# Designing an antibody Fv against a DUF2116 family Zn-ribbon protein

The surface that the binder covers is a set of strands and adjoining loops, with aromatic, aliphatic and charged side chains. It belongs to a DUF2116 family Zn-ribbon domain-containing protein from Bacteroidota. All structures and binding effects described here are computed, and none is measured.

Target sequence: MEKKTCLNCGAPVQGRADKKFCDDQCRNNYNYKQYADNSNFMRRINHRLKKNRNILESLIPSGEDMTKTPKDRLMREGFDFVYFTHTYETKKGAVYHFCYDYGYLALEGDWYLIVKRKES

Starting Fv sequence: VH: QVQLVQSGAEVRKPGASVTVSCKTSGYTSSASNDVWVRQAPGQGLEWMGVIDNVLGEIYFAQKFKGRVTLTRDTSTSTVFMELSSLRSDDTAIYYCAREEIIFGIDYTDEDIEFWGQGTLVTVSS VL: DIVMTQSPLSLPVTPGEAASISCRSSQSLQYSTNYNSVDWYLQKPGQSPQLLIYLDSKRYTGVPHRFSGSGSGTEFTLKISRVEAEDVGVYYCMQDVKTSTFGQGTKVEIK

This is the structural model for those sequences.
């Protein structure tokens, strides 16, 4: 006889072959835990994206829409180049990376151009 | 306000070279390109070439490859266009112009928004 | 280089009439699903050119709504719904792929 256990608590489960939980309480707890884990993961990613966006925003002087900064400045601020939302390629082949409404483009000598998306 | 101010009119003989300068004022640290366009008397606009002010890439219309040189002095915000081996049919008004890069919601575009006043270059024997 | 062919080359109009200018490219100018890399410029008498329409159909800042652009692939049209005296000049289409090319121009005049 095949031994079945509850996916939530590990206790033996009796009944139909497709029964996965002791009761509704165990099922609800298991489903809540799965949802919470997924939400936490997405929140951590969004936190990094927002941090990157806020770093880019902080580098542009008030009243300007772009600036240049060395890569070391970005690294000191805690910028994480793994996290961006999307890219744009210009007609001349430059590839900008964006964290929401702020972007960056690699320049020569480990410099970056920081830009703000122009609202239409 | 972005303004492009070009050097004055030039007269040259066939076979010579000419350099036209274009100084930008009123805007700094922008993603942009500088474009050169000419217009012979009574004729239409003719695109010559572009210099990418961010990455330094240079492109020319096929007609002008080998005769046109674009250079930039970032310390003075000035772009120079040199046209060599001049011919009488190079007589034209030469415009510098500036493309600004627009980062829209679902597009990126480079459009010529600002034009210099034009520089008349006359080539006559 | 991509060839841009405009028609008509001369367009006399009566004030208040609609006007339509065509431009054909030797290659597709589709930039993305939604956009074509075609600009329209106006050169008024004695002036430098000015941008009217970019990405085929977007009006530049301050351009009156009587100007509209449309097109697909290799065929593009600038329309003026009601021509005014200030609209006199030469209209150019331009493709804007790495290197650019102007059309021959369409001279719009009041008859």
């Amino acid at each position: 006889m095949e031994k079945k256990t509850c996916l939530n608590c590990g206790a033996p489960v009796q009944g139909r072959a497709d029964k996965k939980f002791c009761d509704d309480q165990c099922r609800n707890n298991y489903n809540y835990k799965q949802y919470a884990d997924n939400s936490n993961f997405m929140r951590r990613i969004n936190h990094r994206l927002k941090k990157n966006r806020n770093i880019l925003e902080s580098l542009i002087p008030s009243g300007e829409d772009m600036t240049k900064t060395p890569k070391d400045r970005l690294m000191r601020e805690g910028f994480d180049f793994v996290y961006f939302t999307h890219t744009y390629e210009t007609k001349k082949g430059a590839v900008y990376h964006f964290c929401y409404d702020y972007g960056y483009l690699a320049l020569e000598g480990d410099w970056y151009l920081i830009v703000k998306r122009k609202e239409s | 306000q972005v303004q492009l101010v070009q050097s004055g009119a030039e007269v040259r003989k066939p076979g010579a070279s000419v350099t036209v300068s274009c100084k930008t004022s009123g805007y700094t640290s922008s993603a942009s390109n500088d474009v050169w366009v000419r217009q012979a008397p009574g004729q239409g606009l003719e695109w010559m070439g572009v210099i990418d002010n961010v990455l330094g890439e240079i492109y020319f219309a096929q007609k002008f490859k080998g005769r046109v040189t674009l250079t930039r002095d970032t310390s003075t915000s000035t772009v120079f266009m040199e046209l060599s081996s001049l011919r009488s049919d190079d007589t034209a008004i030469y415009y510098c112009a500036r493309e600004e890069i627009i980062f829209g919601i679902d597009y990126t575009d480079e459009d010529i928004e600002f034009w210099g006043q034009g520089t008349l270059v006359t080539v006559s024997s | 280089d991509i060839v841009m062919t405009q028609s008509p080359l001369s367009l006399p109009v009566t004030p208040g009439e609609a006007a339509s200018i065509s431009c054909r490219s030797s290659q597709s100018l589709q930039y993305s699903t939604n956009y074509n890399s075609v600009d329209w410029y106006l050169q008024k008498p004695g002036q430098s050119p000015q941008l009217l329409i970019y990405l085929d159909s977007k009006r530049y800042t301050g351009v009156p709504h009587r100007f509209s652009g449309s097109g697909s692939g290799t065929e593009f049209t600038l329309k003026i719904s009601r021509v005014e005296a200030e609209d006199v000049g030469v209209y150019y289409c331009m493709q804007d792929v790495k290197t650019s090319t102007f059309g021959q121009g369409t001279k719009v005049e009041i008859k």

Binder residues are marked HC (heavy chain) or LC (light chain), and unmarked residues belong to the target. Numbering is sequential along each chain. Each candidate is built on, and compared with, the best design so far, called the incumbent.

1. HC I102Y with LC D96G — predicted call: better. The starting Fv cannot be placed reliably on the target, so there are no earlier contacts to compare. In the candidate, HC Tyr102 in CDR-H3 rests against Lys118 and Glu119 and hydrogen-bonds to the latter, a polar setting that plausibly suits tyrosine more than isoleucine. LC Gly96 in CDR-L3 only grazes Lys91 and Lys92. The credit cannot be divided here, and both mutations are carried forward.

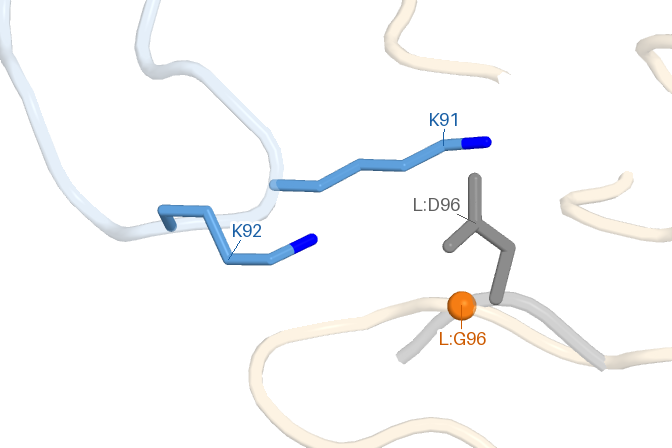
LC D96G beside Lys91 and Lys92, with the old side chain gray, the new residue orange and the target's residues blue. These views use one predicted model apiece and draw its polar contacts as dashes; the text follows the consensus of the predictions, so the two can differ.

2. The complex formed by the target and the binder bearing HC V54M and HC L55R is predicted to be tighter than with the incumbent. Both positions lie in CDR-H2. HC Met54 meets Leu113, as valine does. HC Arg55 keeps leucine's contacts with Ala94 and Leu105 and adds a hydrogen bond to the Lys92 backbone, so its long stem and polar tip may both be useful. Elsewhere, HC Phe103 reaches Arg117 and HC Glu110 reaches Thr90, while HC Ala31 leaves Met66. Both mutations are kept.

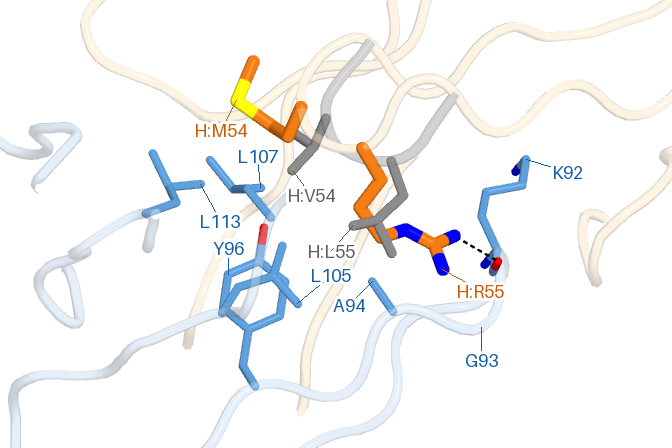
HC L55R and HC V54M near Lys92, Ala94, Leu105 and Leu113.

3. After HC I101Y and LC G96L, the binder is expected to bind far more loosely. In the incumbent, HC Ile101 in CDR-H3 sits against Thr90, and LC Gly96 hydrogen-bonds through its backbone to Lys92. The candidate has no dependable binding position. Both replacements add bulk, so crowding at either site is a possible cause. The incumbent stands.

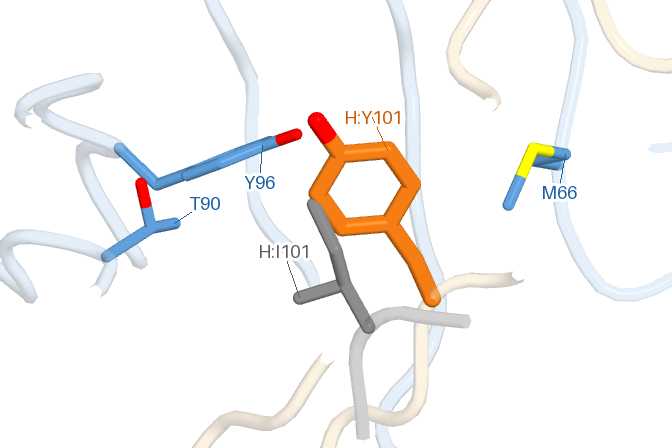
HC I101Y near Met66, Thr90 and Tyr96.

4. The candidate with HC R55F and HC F103D, modelled against the target, shows a large loss in affinity. It no longer settles into a credible complex. Phenylalanine cannot supply the side-chain hydrogen bond from HC Arg55 to the Lys92 backbone. HC Phe103 in CDR-H3 nestles among Tyr96, Phe98, Val115 and Arg117, where a short, charged aspartate would probably be costly to bury. Either change could be responsible, and neither is kept.

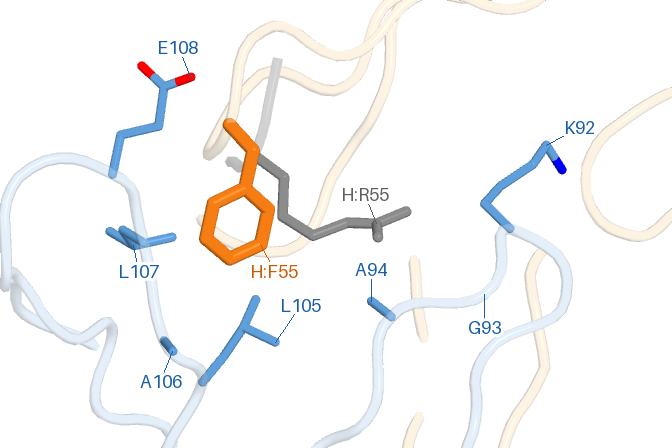
HC R55F laid onto the incumbent's pose, near Lys92, Ala94 and Leu105.

5. Predicted binding after HC V50I and LC Y31M is weaker. HC position 50 in CDR-H2 touches Lys92 with either side chain. LC Met31 in CDR-L1 still lies against Lys91 but lacks tyrosine's hydrogen bond to the Glu89 backbone. That loss may matter, even though HC Glu110 gains hydrogen bonds to Thr90 and Lys91. The pair is dropped.

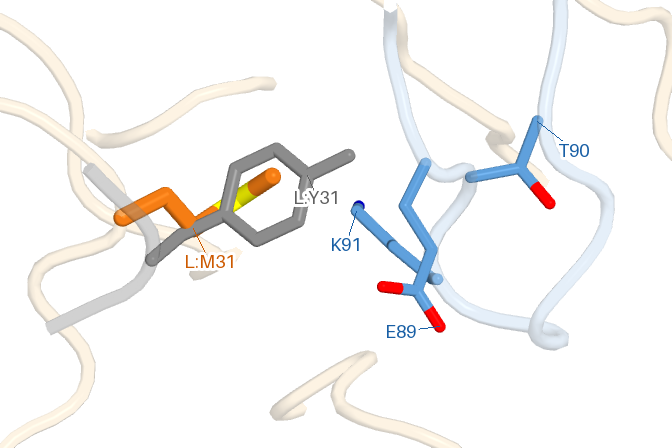
LC Y31M beside Glu89, Thr90 and Lys91.

6. As a result of HC D52N and HC F103M, computed affinity toward the target falls. HC position 52 in CDR-H2 stays marginal, brushing Lys92 instead of Ala94. HC Met103 keeps Tyr96, Phe98 and a backbone hydrogen bond with Lys118, but trades Val115 and Arg117 for Tyr88. HC Arg55 also loses its hold on Lys92 and Ala94, and HC Met54 shifts from Leu113 to Leu105 and Leu107. A flexible chain may fit the aromatic patch less well than a ring, although the pair does not isolate this effect. The incumbent remains.

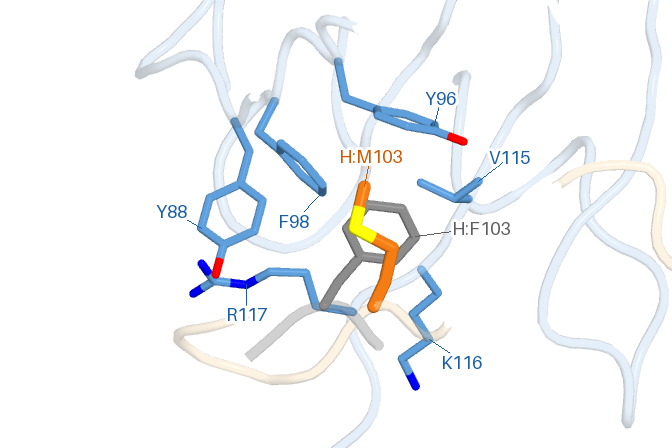
HC F103M among Tyr88, Tyr96, Phe98, Val115 and Arg117.

7. HC T108H — predicted call: about the same. In CDR-H3, HC Thr108 leans on Tyr88, whereas histidine scarcely reaches it. Since this mutation comes alone, it suggests that close contact here is not essential. Threonine is retained.

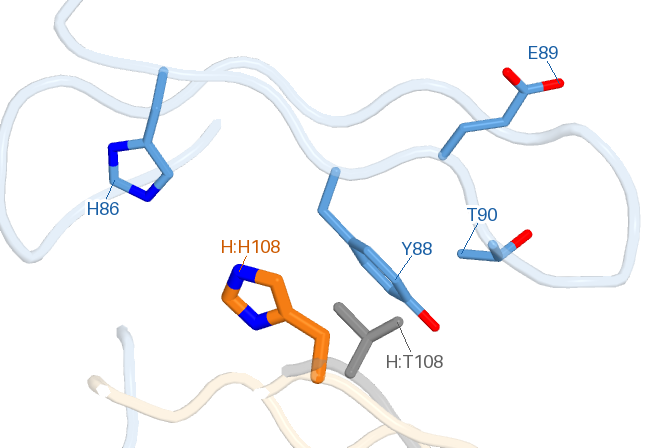
HC T108H near His86, Tyr88, Glu89 and Thr90.

8. With HC V50I and HC I105T, the modelled complex is about as tight as the incumbent's. HC Ile50 again touches Lys92. In CDR-H3, HC Thr105 keeps contact with Glu119 and adds Ser120, but lacks isoleucine's backbone hydrogen bonds to Tyr88 and Glu119. HC Ser30, HC Ala31 and HC Phe103 move onto Met66, while other contacts with Thr90, Lys92 and Leu113 lapse. Gains and losses may cancel, and neither mutation is adopted.

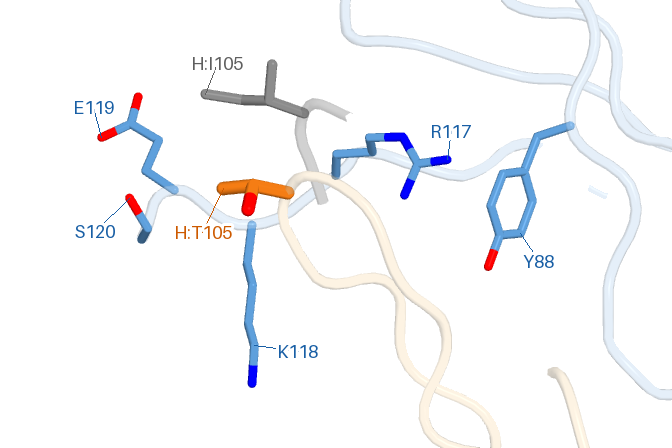
HC I105T near Tyr88, Glu119 and Ser120.

9. After LC G96D, the binder is predicted to bind more tightly. Glycine offers a backbone hydrogen bond to Lys92, whereas the restored aspartate lies against Lys91 and forms salt bridges with both lysines. This charge pairing apparently outweighs the loss of Lys91's salt bridge with HC Asp109 and hydrogen bond with LC Ser37. HC Tyr102 and HC Asp109 also pick up Ser120. The reversion is kept, and it suggests that the first candidate's gain comes from HC I102Y, although the background now differs.

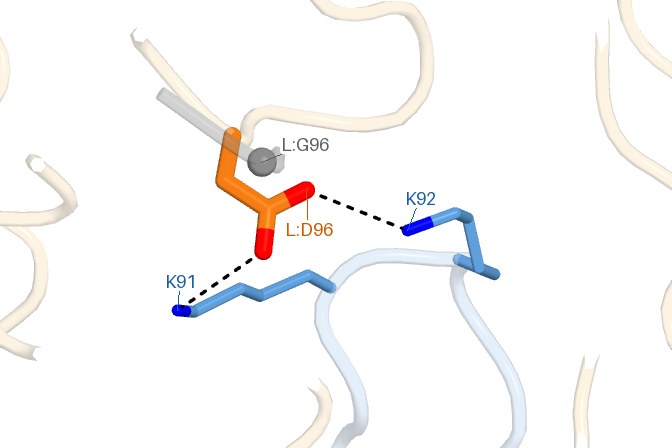
LC G96D beside Lys91 and Lys92.

10. The candidate with LC Y31L and LC S37T shows a loss in computed affinity. In the incumbent, both CDR-L1 residues skim Lys91, and LC Tyr31 also skims Glu89. LC Leu31 makes no lasting contact, while LC Thr37 presses closer to Lys91. Heavy-chain contacts reshuffle, with HC Asp109 regaining Lys91 and HC Ser29 losing a hydrogen bond to Lys118. These mixed changes do not clearly explain the result. Both mutations are discarded.

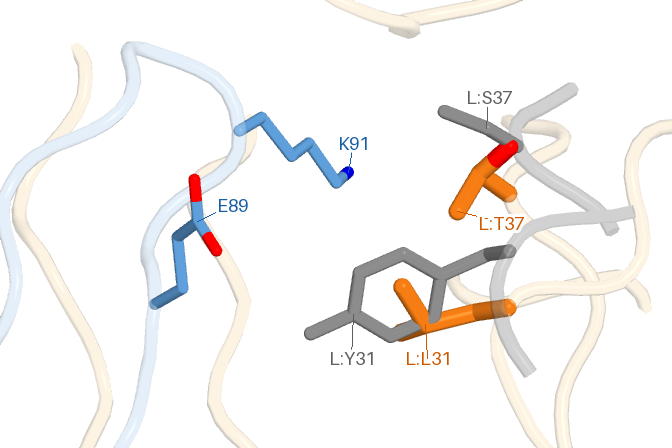
LC Y31L and LC S37T near Glu89 and Lys91.

11. Binding after HC E110K and LC S37R is expected to be much weaker. In the incumbent, HC Glu110 in CDR-H3 lies along Thr90 and Lys91 and hydrogen-bonds to the Lys91 backbone, with LC Ser37 at the edge of the same lysine. No trustworthy complex emerges for the candidate. Both mutations bring positive charge toward a positive loop, so repulsion is a reasonable inference. The incumbent is unchanged.

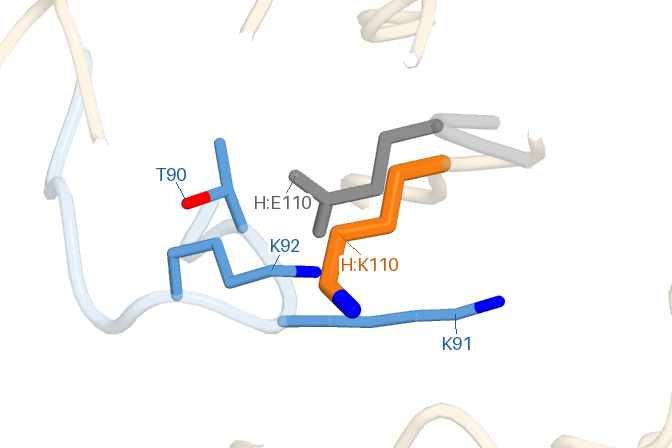
HC E110K laid onto the incumbent's pose, beside Thr90, Lys91 and Lys92.

12. As a result of HC A31F and LC V97D, predicted affinity drops sharply. HC Ala31 in CDR-H1 lightly touches Met66, Tyr96 and Leu113, and LC Val97 in CDR-L3 just reaches Lys91. The candidate's placement is too uncertain for contacts to be read. Phenylalanine may be too large for its site, or aspartate may unsettle CDR-L3 despite the nearby lysine. Neither is carried forward.

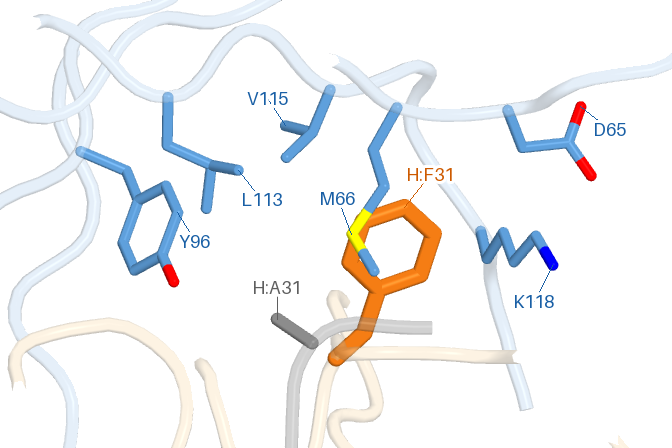
HC A31F laid onto the incumbent's pose, near Met66, Tyr96, Leu113 and Val115.

13. HC A31P with HC I105R — predicted call: better. HC Pro31 turns alanine's glancing contacts into close ones with Met66, Tyr96 and Leu113, and adds Val115. HC Arg105, like isoleucine, stays at the fringe of Tyr88 and Arg117. Hydrogen bonds from HC Ser29 to Asp65 and from HC Ser30 to Lys118 are lost, as is the contact of HC Met54 with Met66. The fit of proline's compact, nonpolar ring is a plausible explanation, but it is not tested alone. Both mutations join the incumbent.

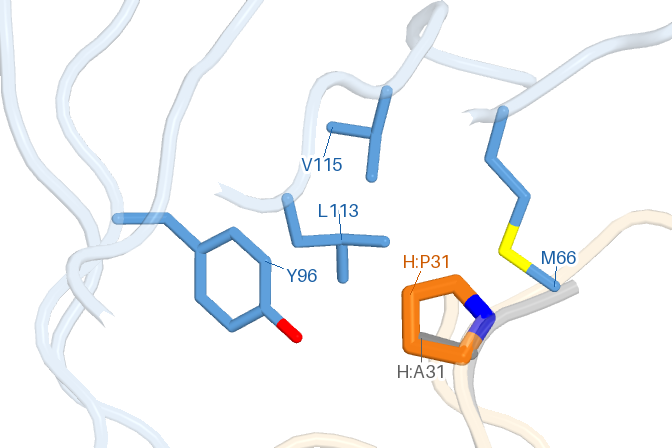
HC A31P among Met66, Tyr96, Leu113 and Val115.

14. The complex bearing HC P31N and HC F103L is predicted to be far looser than the incumbent's. HC Asn31 keeps Met66 and Leu113 and hydrogen-bonds to Tyr96, but loses Val115. HC Leu103 keeps Tyr96 and Phe98 and gains Val115, but gives up Tyr88 and Arg117, and its backbone hydrogen bond moves to Lys118. Nearby, HC Ile101 leaves Thr90 and HC Gly104 loses its backbone bond to Tyr88. A polar amide and a smaller, nonaromatic side chain may each suit this largely hydrophobic face poorly. Neither is kept.

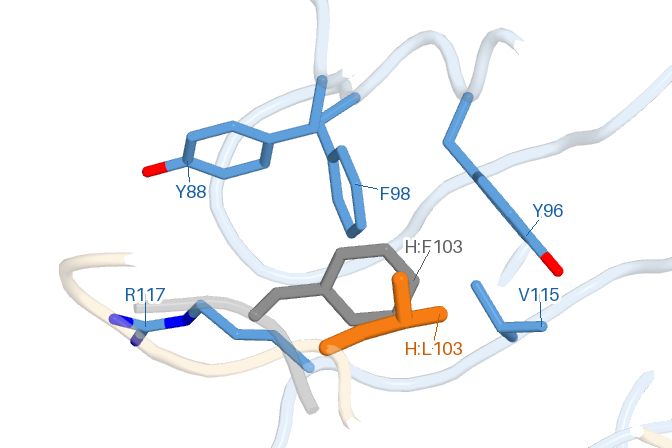
HC F103L among Tyr88, Tyr96, Phe98, Val115 and Arg117.

The best design overall is candidate 13, which is predicted to bind far better than the starting Fv. It carries HC A31P, V54M, L55R, I102Y and I105R, and its light chain is back to the starting sequence.

Final Fv sequence: VH: QVQLVQSGAEVRKPGASVTVSCKTSGYTSSPSNDVWVRQAPGQGLEWMGVIDNMRGEIYFAQKFKGRVTLTRDTSTSTVFMELSSLRSDDTAIYYCAREEIYFGRDYTDEDIEFWGQGTLVTVSS VL: DIVMTQSPLSLPVTPGEAASISCRSSQSLQYSTNYNSVDWYLQKPGQSPQLLIYLDSKRYTGVPHRFSGSGSGTEFTLKISRVEAEDVGVYYCMQDVKTSTFGQGTKVEIK

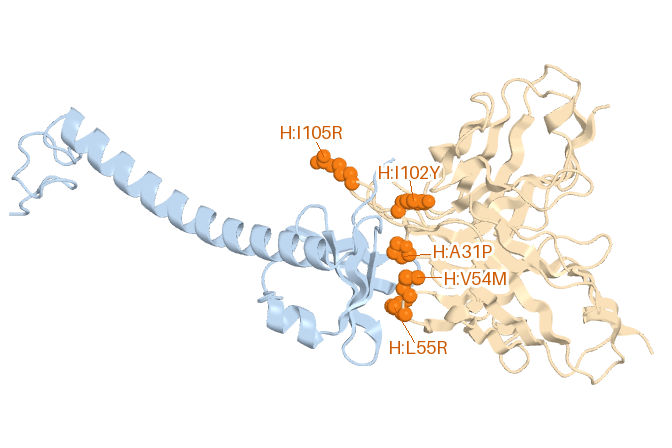
The whole final complex, with the target pale blue, the binder pale orange and the side chains that differ from the start as orange spheres.

The predictions favor a binder that surrounds Lys91 and Lys92 with acidic side chains and hydrogen-bonding partners. LC Asp96 forms salt bridges with both lysines, HC Glu99 with Lys92 and HC Asp111 with Lys91. HC Arg55, HC Tyr59, HC Glu110 and LC Lys98 bond to the backbone of this loop, and LC Tyr31 flanks Lys91. The aspartate at LC 96 has the most direct support, since it is tested alone.

On the strands, the predictions favor nonpolar side chains of matching size: an aromatic ring at HC 103 against Tyr88, Tyr96 and Phe98, a compact proline at HC 31, methionine at HC 54 on Leu113 and isoleucine at HC 101 on Thr90. HC 105 and HC 108 appear more tolerant.

The changes to avoid are inferred from paired mutations, so each is less certain. The predictions disfavor added positive charge at HC 110 and LC 37, loss of the aromatic ring at HC 103 or LC 31, a large or polar residue at HC 31, and bulky replacements at HC 101 and LC 96.